The surface covered on the target, an adenylyl-sulfate kinase from the Terrabacteria group, was mostly helical, with a short stretch of strand and the N-terminus at its edges. The binder was an antibody Fv, numbered here sequentially along each chain.

Target sequence: MKGAPVIHIVGVCGSGKSTLARALIARGYQARQVSQEHSGVPDLWRWKRVPDALIFLDVSGEEARRRYPKLNLTDAYLLEERKRLAHARAHADCYILTDGLTPEEVARKALACLEKLGLKI

Starting design: VH: QVQLKQSGAELVRPGASVKLSCKASGYTFTFFVFNWLKKRPGQGLEWIARIIYLLGEIYYNENFKDKATLTAEKSSSNVYMQLSSLTSEDSAVYFCARISLSTESPEDNAMDVWGTGTTVTVSS VL: DIVMTQSQKFMSTSGGDRVSITCKTSQNSRYYLAWFQQKPGQSPKLLIYSDSKRATGVSDRFTGSGSGTEFIFTISYAQSEDLADYFCHQDSPPSGTFGAGTKLELK

The two are predicted to dock like this:
């Protein structure tokens, strides 16, 4: 909604970006995922719009493969994605390792981080 | 296809309470926002409350804060609304409706699936 | 909080005519305006969302237009099955607001 905080979400494939985006949208944030992991632009996450907060979602390769076995997410593939994410990782306001967490738990951690940043709504 | 099944009509006395149900069927509805609404003859629809299913968070219209209480049972995909201290002003048809969060765009959020409604009649 | 105003409480049709219903909003509602139809004894049905997008299965006789604070719902050729109440709505998470409605009646 107009005037609500703008939140960008980045991370490797299998980390749950779209699920978190939907949860934050439901709470009233202007949230979206950014396909930084597929971009040759190092700072794509701020190119069209500078967010009020950047959330980085991480996941181990083992857990990513368990979640999405049909995507063939090899360690080599994920390493290339992490290279494209390096700038975003260095600038993230929130970092969440999603291994062993439910979608609800990930959303709760994100909301707690946003509250600490003064972006609670 | 997603369907919302609502509980049957209620005839109740003033001062009583009633609990209405809305059951979602189909796929898992983790990403739904469930809404309850009131419709009286000659009046518009009034939004009562909503629950963000993934988070279990509930938001109330201030005018209904002391009237309505929402709960959910995730194992059965049920959402409930209890109406307390009933008066004739509470006689209405109550609808549940969902907003799907299947897109990344807020403008696509709409109440696209509605229950059939539950008529509550409060009679003296 | 947002106020949704439908200035016409009632409208009449003889059938076959063009019917337009206006919804004015107290705040800019561009991209978030929806229109619902409700027939007696039935649940509301979503017709238009995001100002002008038709919901699945909705006849192209129904259109939404306008922007900002003034929105128009149009029936290009009114038929007997269109006799109903029509409501505008804006979702403003975590809440939402409905217009008071416009009843389309047979003249």
């Amino acid at each position: 909604m107009k005037g609500a905080p703008v939140i960008h979400i980045v991370g490797v494939c299998g980390s749950g970006k779209s699920t978190l985006a939907r949860a934050l949208i439901a709470r009233g944030y202007q949230a979206r995922q950014v396909s930084q992991e597929h971009s040759g632009v190092p700072d794509l996450w701020r190119w069209k719009r500078v967010p009020d907060a950047l959330i980085f979602l991480d996941v181990s390769g083992e857990e990513a493969r368990r979640r999405y076995p049909k995507l063939n997410l090899t360690d080599a593939y994920l390493l290339e994605e992490r290279k494209r994410l390096a700038h975003a990782r260095a600038h993230a306001d929130c970092y969440i390792l999603t291994d062993g967490l439910t979608p609800e738990e990930v959303a709760r951690k994100a909301l707690a981080c946003l509250e600490k940043l003064g972006l609670k709504i | 296809q997603v369907q919302l099944k609502q509980s049957g009509a209620e005839l109740v006395r003033p001062g009583a309470s009633v609990k209405l149900s809305c059951k979602a069927s189909g796929y898992t509805f983790t990403f739904f926002v469930f809404n309850w609404l009131k419709k009286r003859p000659g009046q518009g629809l009034e939004w009562i409350a909503r629950i963000i299913y993934l988070l279990g968070e509930i938001y109330y219209n201030e005018n209904f804060k002391d009237k309505a209480t929402l709960t959910a049972e995730k194992s059965s995909s049920n959402v409930y609304m209890q109406l307390s201290s009933l008066t004739s002003e509470d006689s209405a048809v109550y609808f549940c409706a969902r907003i799907s969060l299947s897109t990344e765009s807020p403008e696509d959020n709409a109440m696209d699936v509605w229950g059939t409604g539950t008529t509550v009649t409060v009679s003296s | 909080d947002i106020v949704m105003t439908q200035s016409q409480k009632f409208m009449s049709t003889s059938g076959g005519d063009r019917v337009s219903i206006t919804c004015k909003t107290s705040q800019n509602s561009r991209y978030y305006l929806a229109w619902f139809q409700q027939k007696p004894g039935q649940s509301p049905k979503l017709l238009i969302y995001s100002d002008s997008k038709r919901a699945t299965g909705v006849s192209d006789r129904f259109t939404g237009s306008g922007s900002g604070t003034e929105f128009i719902f149009t029936i290009s050729y009114a038929q007997s099955e269109d006799l109903a109440d029509y409501f505008c709505h804006q979702d403003s998470p975590p809440s939402g607001t409905f217009g008071a409605g416009t009843k389309l009646e047979l003249k």

At the start, VH CDR-H2 lay across target A23, A26, R27, P103, E104 and R108. VH F31 packed on target T19 and R22, VH L101 of CDR-H3 on R22 and A26, and VL Y32 and P93 on target M1. The structures were computed, and each effect came from comparing predicted interfaces, with nothing measured. Each mutant was built on and compared with the incumbent, the best design up to that point.

The first mutant combined VH G56D and E57D. G56 had grazed target R108, while E57 packed on R27 and formed salt bridges with R27 and R108. The predicted effect was negative, and no reliable pose emerged. Aspartate keeps the charge but may have been too short to reach the arginines, and replacing glycine may have strained the loop.

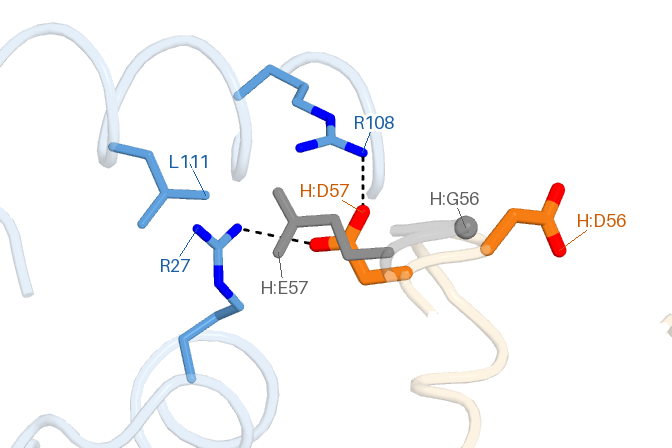
VH E57D and G56D near target R27, R108 and L111, with old side chains in gray, new ones in orange and target residues in blue. The close-ups each come from a single predicted structure, whose polar contacts are dashed; the text goes by what most predictions agree on, which may be fewer bonds.

VH L54T and Y59F altered a leucine that packed on target A23, P103 and E104 and a tyrosine hydrogen-bonded to R27. The mutant ranked far lower and could not be placed with confidence. Threonine offers less nonpolar surface and phenylalanine lacks the hydroxyl, so either could have contributed.

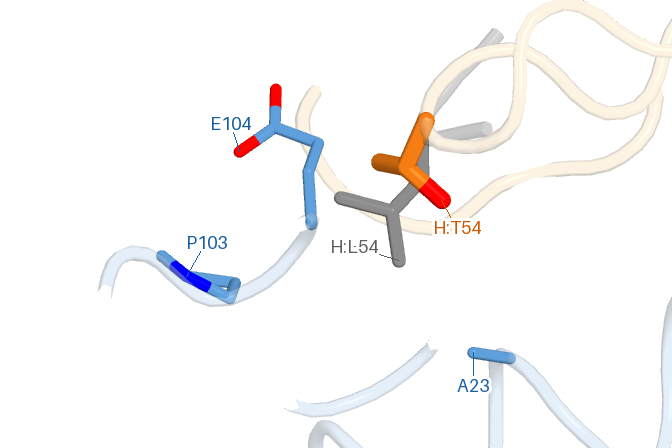
VH L54T beside target A23, P103 and E104.

VH E57P removed the acid paired with target R27 and R108, and VH E104R reversed a charge that only brushed target Q33. Together they were predicted to destabilize the complex greatly, leaving its geometry uncertain. Proline cannot form a salt bridge, and an added arginine may have been unwelcome on this arginine-rich surface.

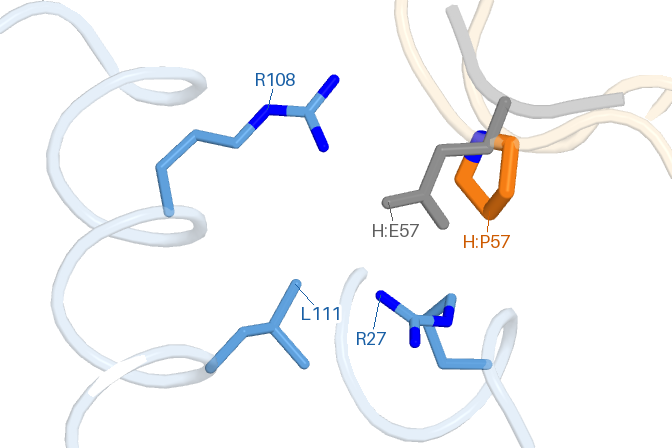
VH E57P laid onto the incumbent's pose, with target R27, R108 and L111.

In VH I52V with E104D, each side chain lost one carbon. I52 had rested on target A26 and R27, and VH E104 had lightly touched Q33. This pair scored far below the incumbent, with no dependable pose. The packing at position 52 may have needed the full isoleucine, though the shorter acid could not be excluded as a cause.

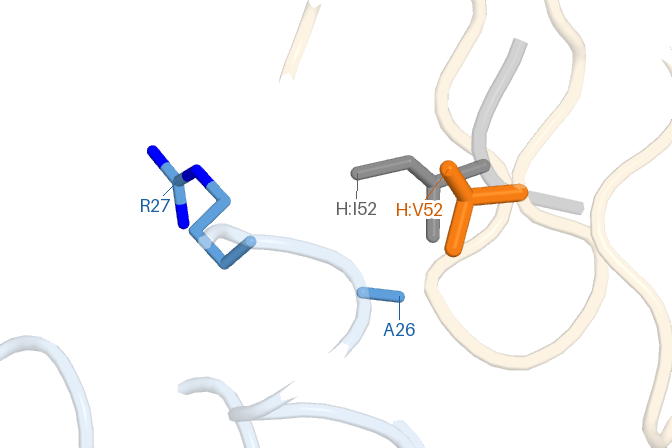
VH I52V next to target A26 and R27.

VH L55W and L101E replaced two leucines. L55 had packed on target R27 and hydrogen-bonded to R108 through the backbone, and L101 had lain against R22 and A26. The mutant came out far behind in the prediction and lacked a trustworthy pose. Tryptophan may have been too bulky, and glutamate probably put a charge where nonpolar packing was needed.

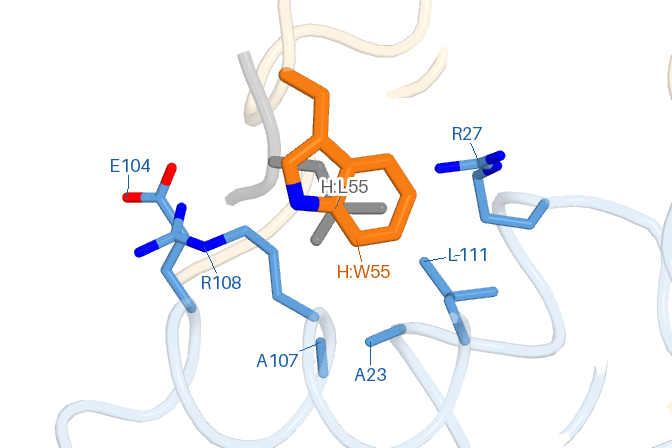
VH L55W among target A23, R27, A107, R108 and L111.

VH L54K and Y59I returned to the leucine on target A23, P103 and E104 and the tyrosine bonded to R27. The predicted effect was strongly negative, and the binder found no clear placement. Although lysine could in principle pair with target E104, its charge probably suited the alanine and proline poorly. Isoleucine also gave up the hydrogen bond.

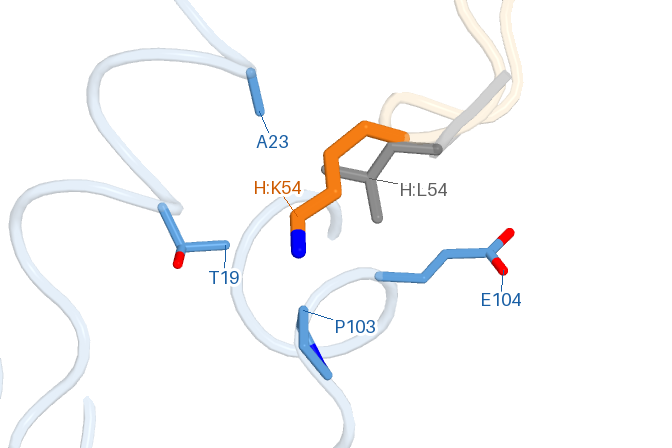
VH L54K laid onto the incumbent's pose, near target A23, P103 and E104.

VH Y59N, at the hydrogen bond to target R27, was paired with VL S92Y, at a serine that skimmed M1. The mutant ranked lower. N59 made no lasting contact, while VL Y92 packed on target M1 and VH T103 gained packing on Q33. The new packing apparently did not offset the loss of the tyrosine, or carried a cost of its own.

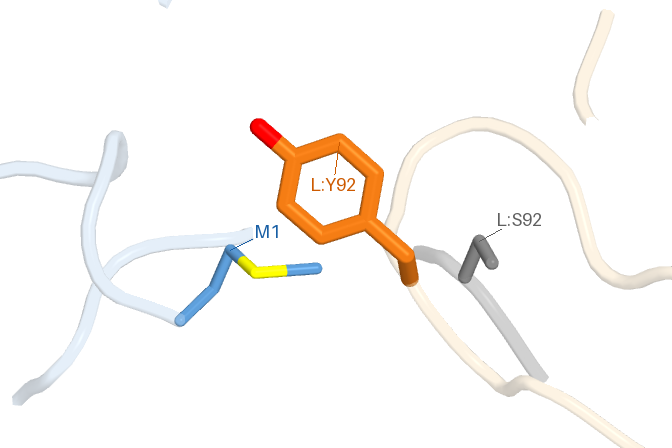
VL S92Y beside target M1.

VH I52Q and L55N put amides in place of the isoleucine on target A26 and R27 and the leucine that met R27 and R108. They were predicted to destabilize the complex severely, and no credible pose resulted. Polar groups were probably poor substitutes against an alanine and the aliphatic stem of an arginine.

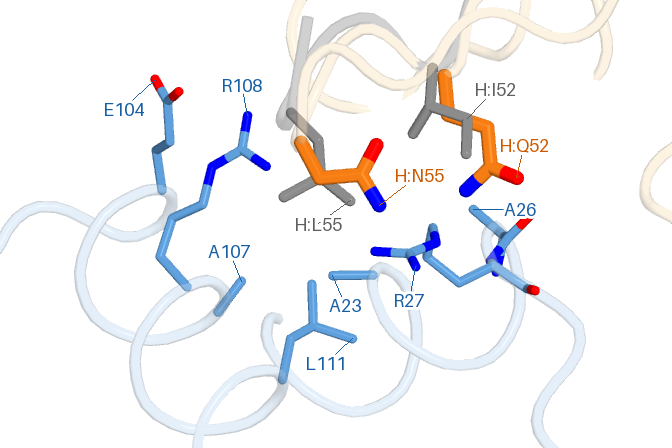
VH L55N and I52Q laid onto the incumbent's pose, with target A26, R27 and R108.

VH E57Q neutralized the partner of target R27 and R108, while VH L101R changed the leucine on R22 and A26. This mutant scored far below the incumbent, and its pose was unresolved. The loss of an acid and the arrival of a positive charge beside target R22 could each have hurt.

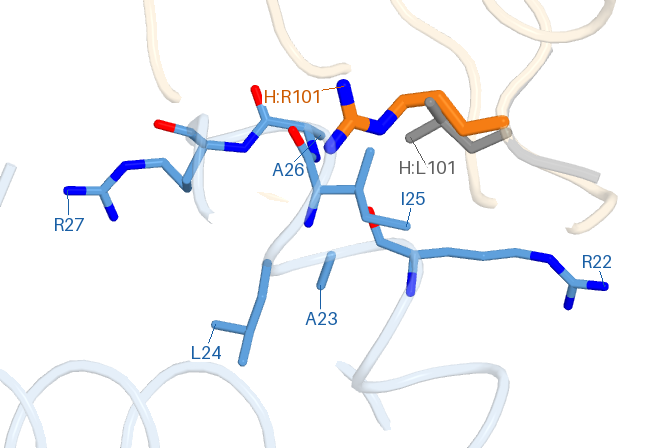
VH L101R laid onto the incumbent's pose, along target R22, I25 and A26.

VH Y59T again removed the tyrosine bonded to target R27, this time with VH T103H, at a threonine in faint contact with R22 and I25. The predicted effect was about neutral, and the incumbent stayed. T59 held no stable contact, H103 only grazed target I25, and VH E57 lost its salt bridge to R108. However, VH E104 gained packing and a salt bridge with target R32, plus a backbone-to-backbone hydrogen bond with A31. These may have compensated, which suggested that Y59 was not indispensable.

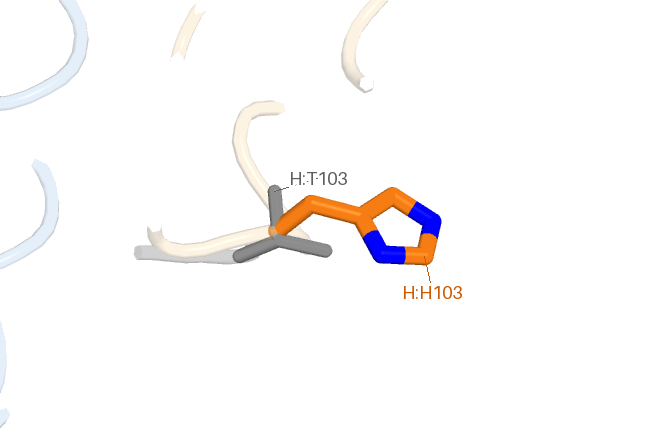
VH T103H, with the old binder laid onto the new pose and no target residue close enough to draw.

VH L54E and G56E introduced acids at the leucine on target A23, P103 and E104 and at the glycine near R108. In the prediction the mutant fell far behind, without a convincing pose. E54 would have faced target E104, so repulsion was plausible, as was a cost of losing the glycine.

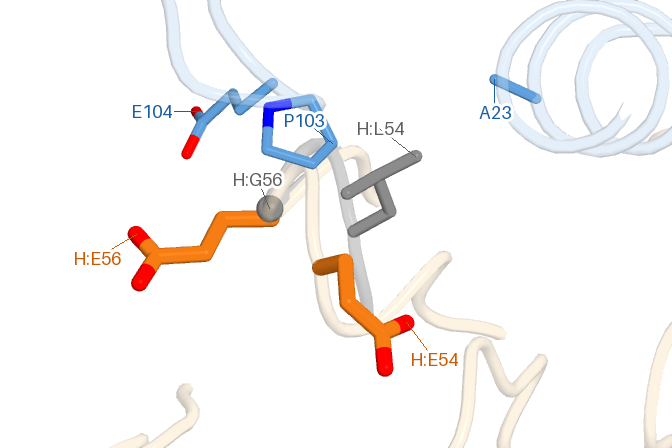
VH L54E and G56E laid onto the incumbent's pose, near target A23, P103 and E104.

VH E107P and N109L lay in CDR-H3, where E107 had no regular target contact and N109 just reached I25. The predicted effect was positive, and the mutant became the incumbent. L109 packed on target I25, while P107 still had no steady partner. VH L54 gained target A107 and VL P93 gained A26, although R108 lost its hydrogen bond with VH L55 and its salt bridge with E57. Leucine likely matched I25 better than asparagine had, and proline may have stiffened the loop.

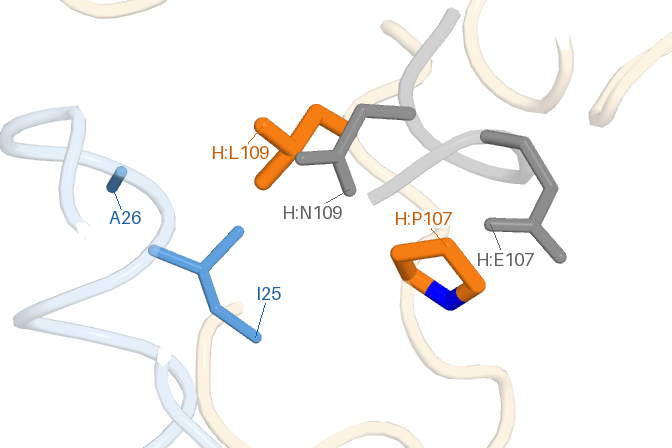
VH N109L and E107P with target I25 and A26.

VH G56W and VL P94W placed tryptophans at a glycine now out of contact and a proline that brushed target A26 and R27. The mutant ranked lower. W56 merely grazed target E104, and W94 grazed R27, G28 and I121. VH P107 picked up target Q30, but VH L54 lost A107 and L55 lost A23. The large rings seemed to disturb existing packing while adding little.

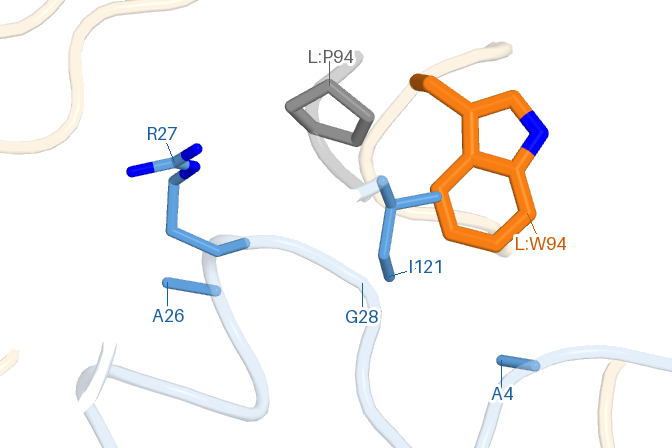
VL P94W near target A26, R27, G28 and I121.

VH L54I and L101I exchanged two leucines for their isomer. L54 had packed on target A23, P103, E104 and A107, and L101 on R22, with which it also shared a backbone hydrogen bond. The pair was predicted to stabilize the complex substantially and was carried forward. I54 kept its contacts except A107, while I101 kept the R22 interactions and added I25 and A26. Beta-branching may have fitted the helical surface more closely or steadied the loops, but the two contributions were not separated.

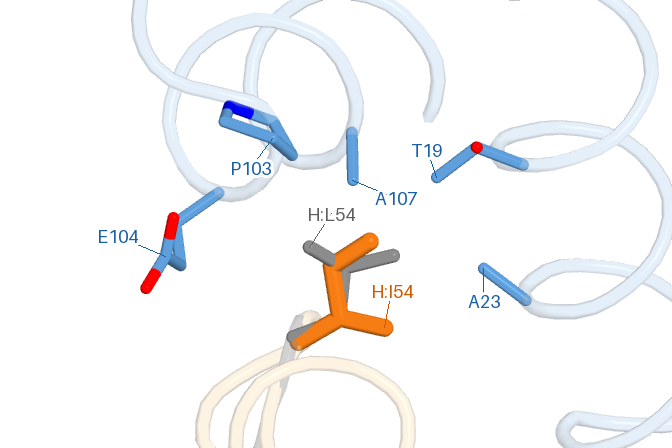
VH L54I among target T19, A23, P103, E104 and A107.

VH F31Y added a hydroxyl to the ring on target T19 and P103, and VH I101L restored leucine against R22, I25 and A26. The mutant scored below the incumbent. Y31 kept only T19, whereas L101 matched the isoleucine's contacts. VH T103 gained target A21, but Y59 lost packing on R27 and L109 on I25. The hydroxyl may have fitted poorly near P103, though a subtler cost of the leucine remained possible.

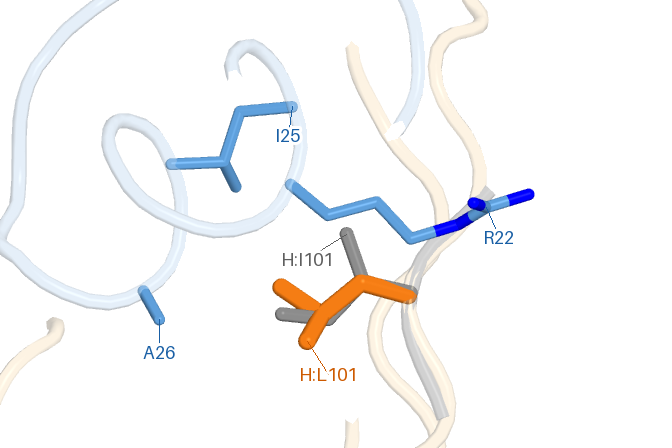
VH I101L against target R22, I25 and A26.

VH I99L changed a residue with no consistent target contact, and VH T103V changed one that packed on S18 and R22 and hydrogen-bonded to Q33. This mutant came out ahead in the prediction and replaced the incumbent. L99 stayed clear of the target, V103 kept the packing without the hydrogen bond, and VH L109 lost target I25. The contacts did not explain the gain. Valine may have been easier to bury, or L99 may have reshaped the loop.

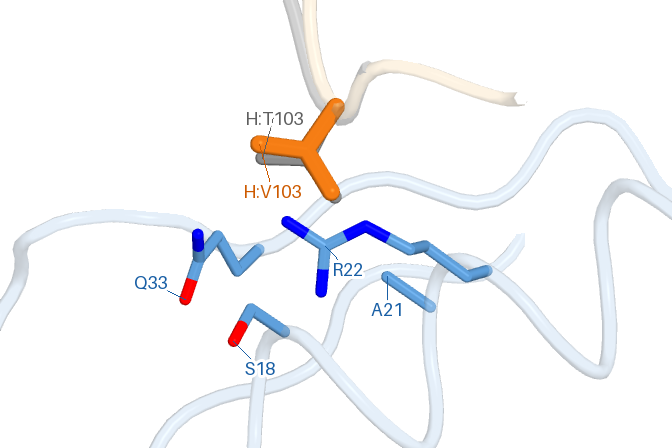
VH T103V with target S18, A21, R22 and Q33.

VH I54L and V103T restored the starting residues where isoleucine packed on target A23, P103 and E104 and valine on S18 and R22. The predicted effect was negative. L54 lost A23, and T103 kept the packing without regaining the bond to Q33. VH I52 gained target R27, while T30 lost a hydrogen bond to target E104. This fitted a preference for nonpolar, beta-branched residues at these sites, without showing which mattered more.

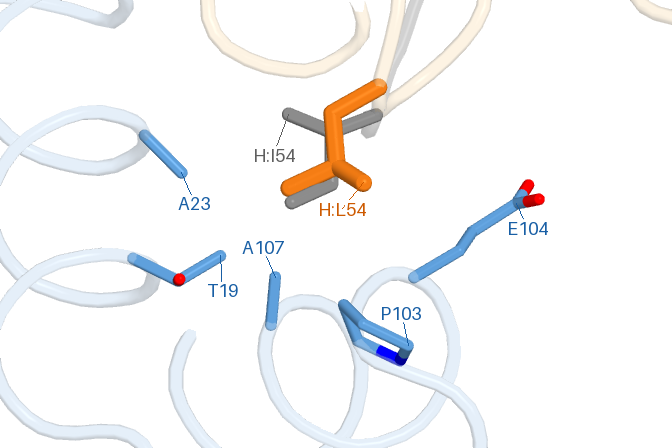
VH I54L beside target A23, P103, E104 and A107.

The best design overall therefore carried VH L54I, I99L, L101I, T103V, E107P and N109L, with VL unchanged. It ranked far higher than the start and had a confidently predicted interface.

Final design: VH: QVQLKQSGAELVRPGASVKLSCKASGYTFTFFVFNWLKKRPGQGLEWIARIIYILGEIYYNENFKDKATLTAEKSSSNVYMQLSSLTSEDSAVYFCARLSISVESPPDLAMDVWGTGTTVTVSS VL: DIVMTQSQKFMSTSGGDRVSITCKTSQNSRYYLAWFQQKPGQSPKLLIYSDSKRATGVSDRFTGSGSGTEFIFTISYAQSEDLADYFCHQDSPPSGTFGAGTKLELK

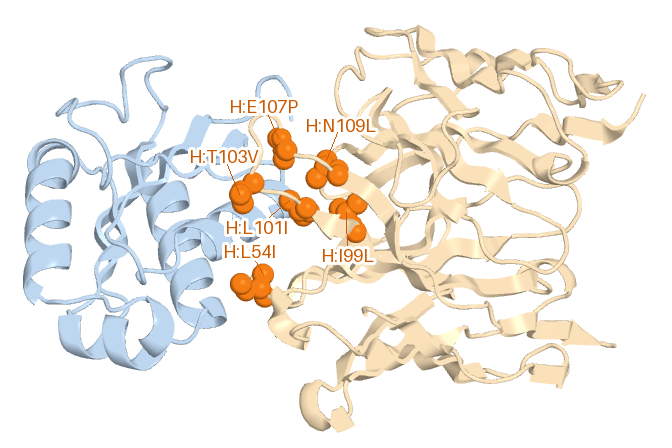
The final complex, with the target in pale blue, the binder in pale orange and side chains that differ from the start as orange spheres.

For this target, the predictions favored medium-sized nonpolar side chains against the helices. VH I54 covered target A23, P103 and E104, I101 covered R22, I25 and A26, and V103 sat on S18 and R22. Around them, VH F31 packed on target T19 and P103, I52 on A26, and L55 on R27 and L111. VH P107 ultimately reached target M1 and I25, joining VL Y32 and P93 at the N-terminus.

The favored polar contacts centered on target R27, held by VH E57 and more dispensably by Y59, and on target E104, met by VH T30 and framework K74. Polar bonds to target R108 and Q33 could be given up. The predictions argued against charged or polar residues at VH 52, 54, 55 and 101, shortening VH I52, replacing VH G56 or E57, and tryptophan at VH 55 or VL 94. Because mutations always came in pairs, these preferences remained inferences, best supported where several mutants agreed.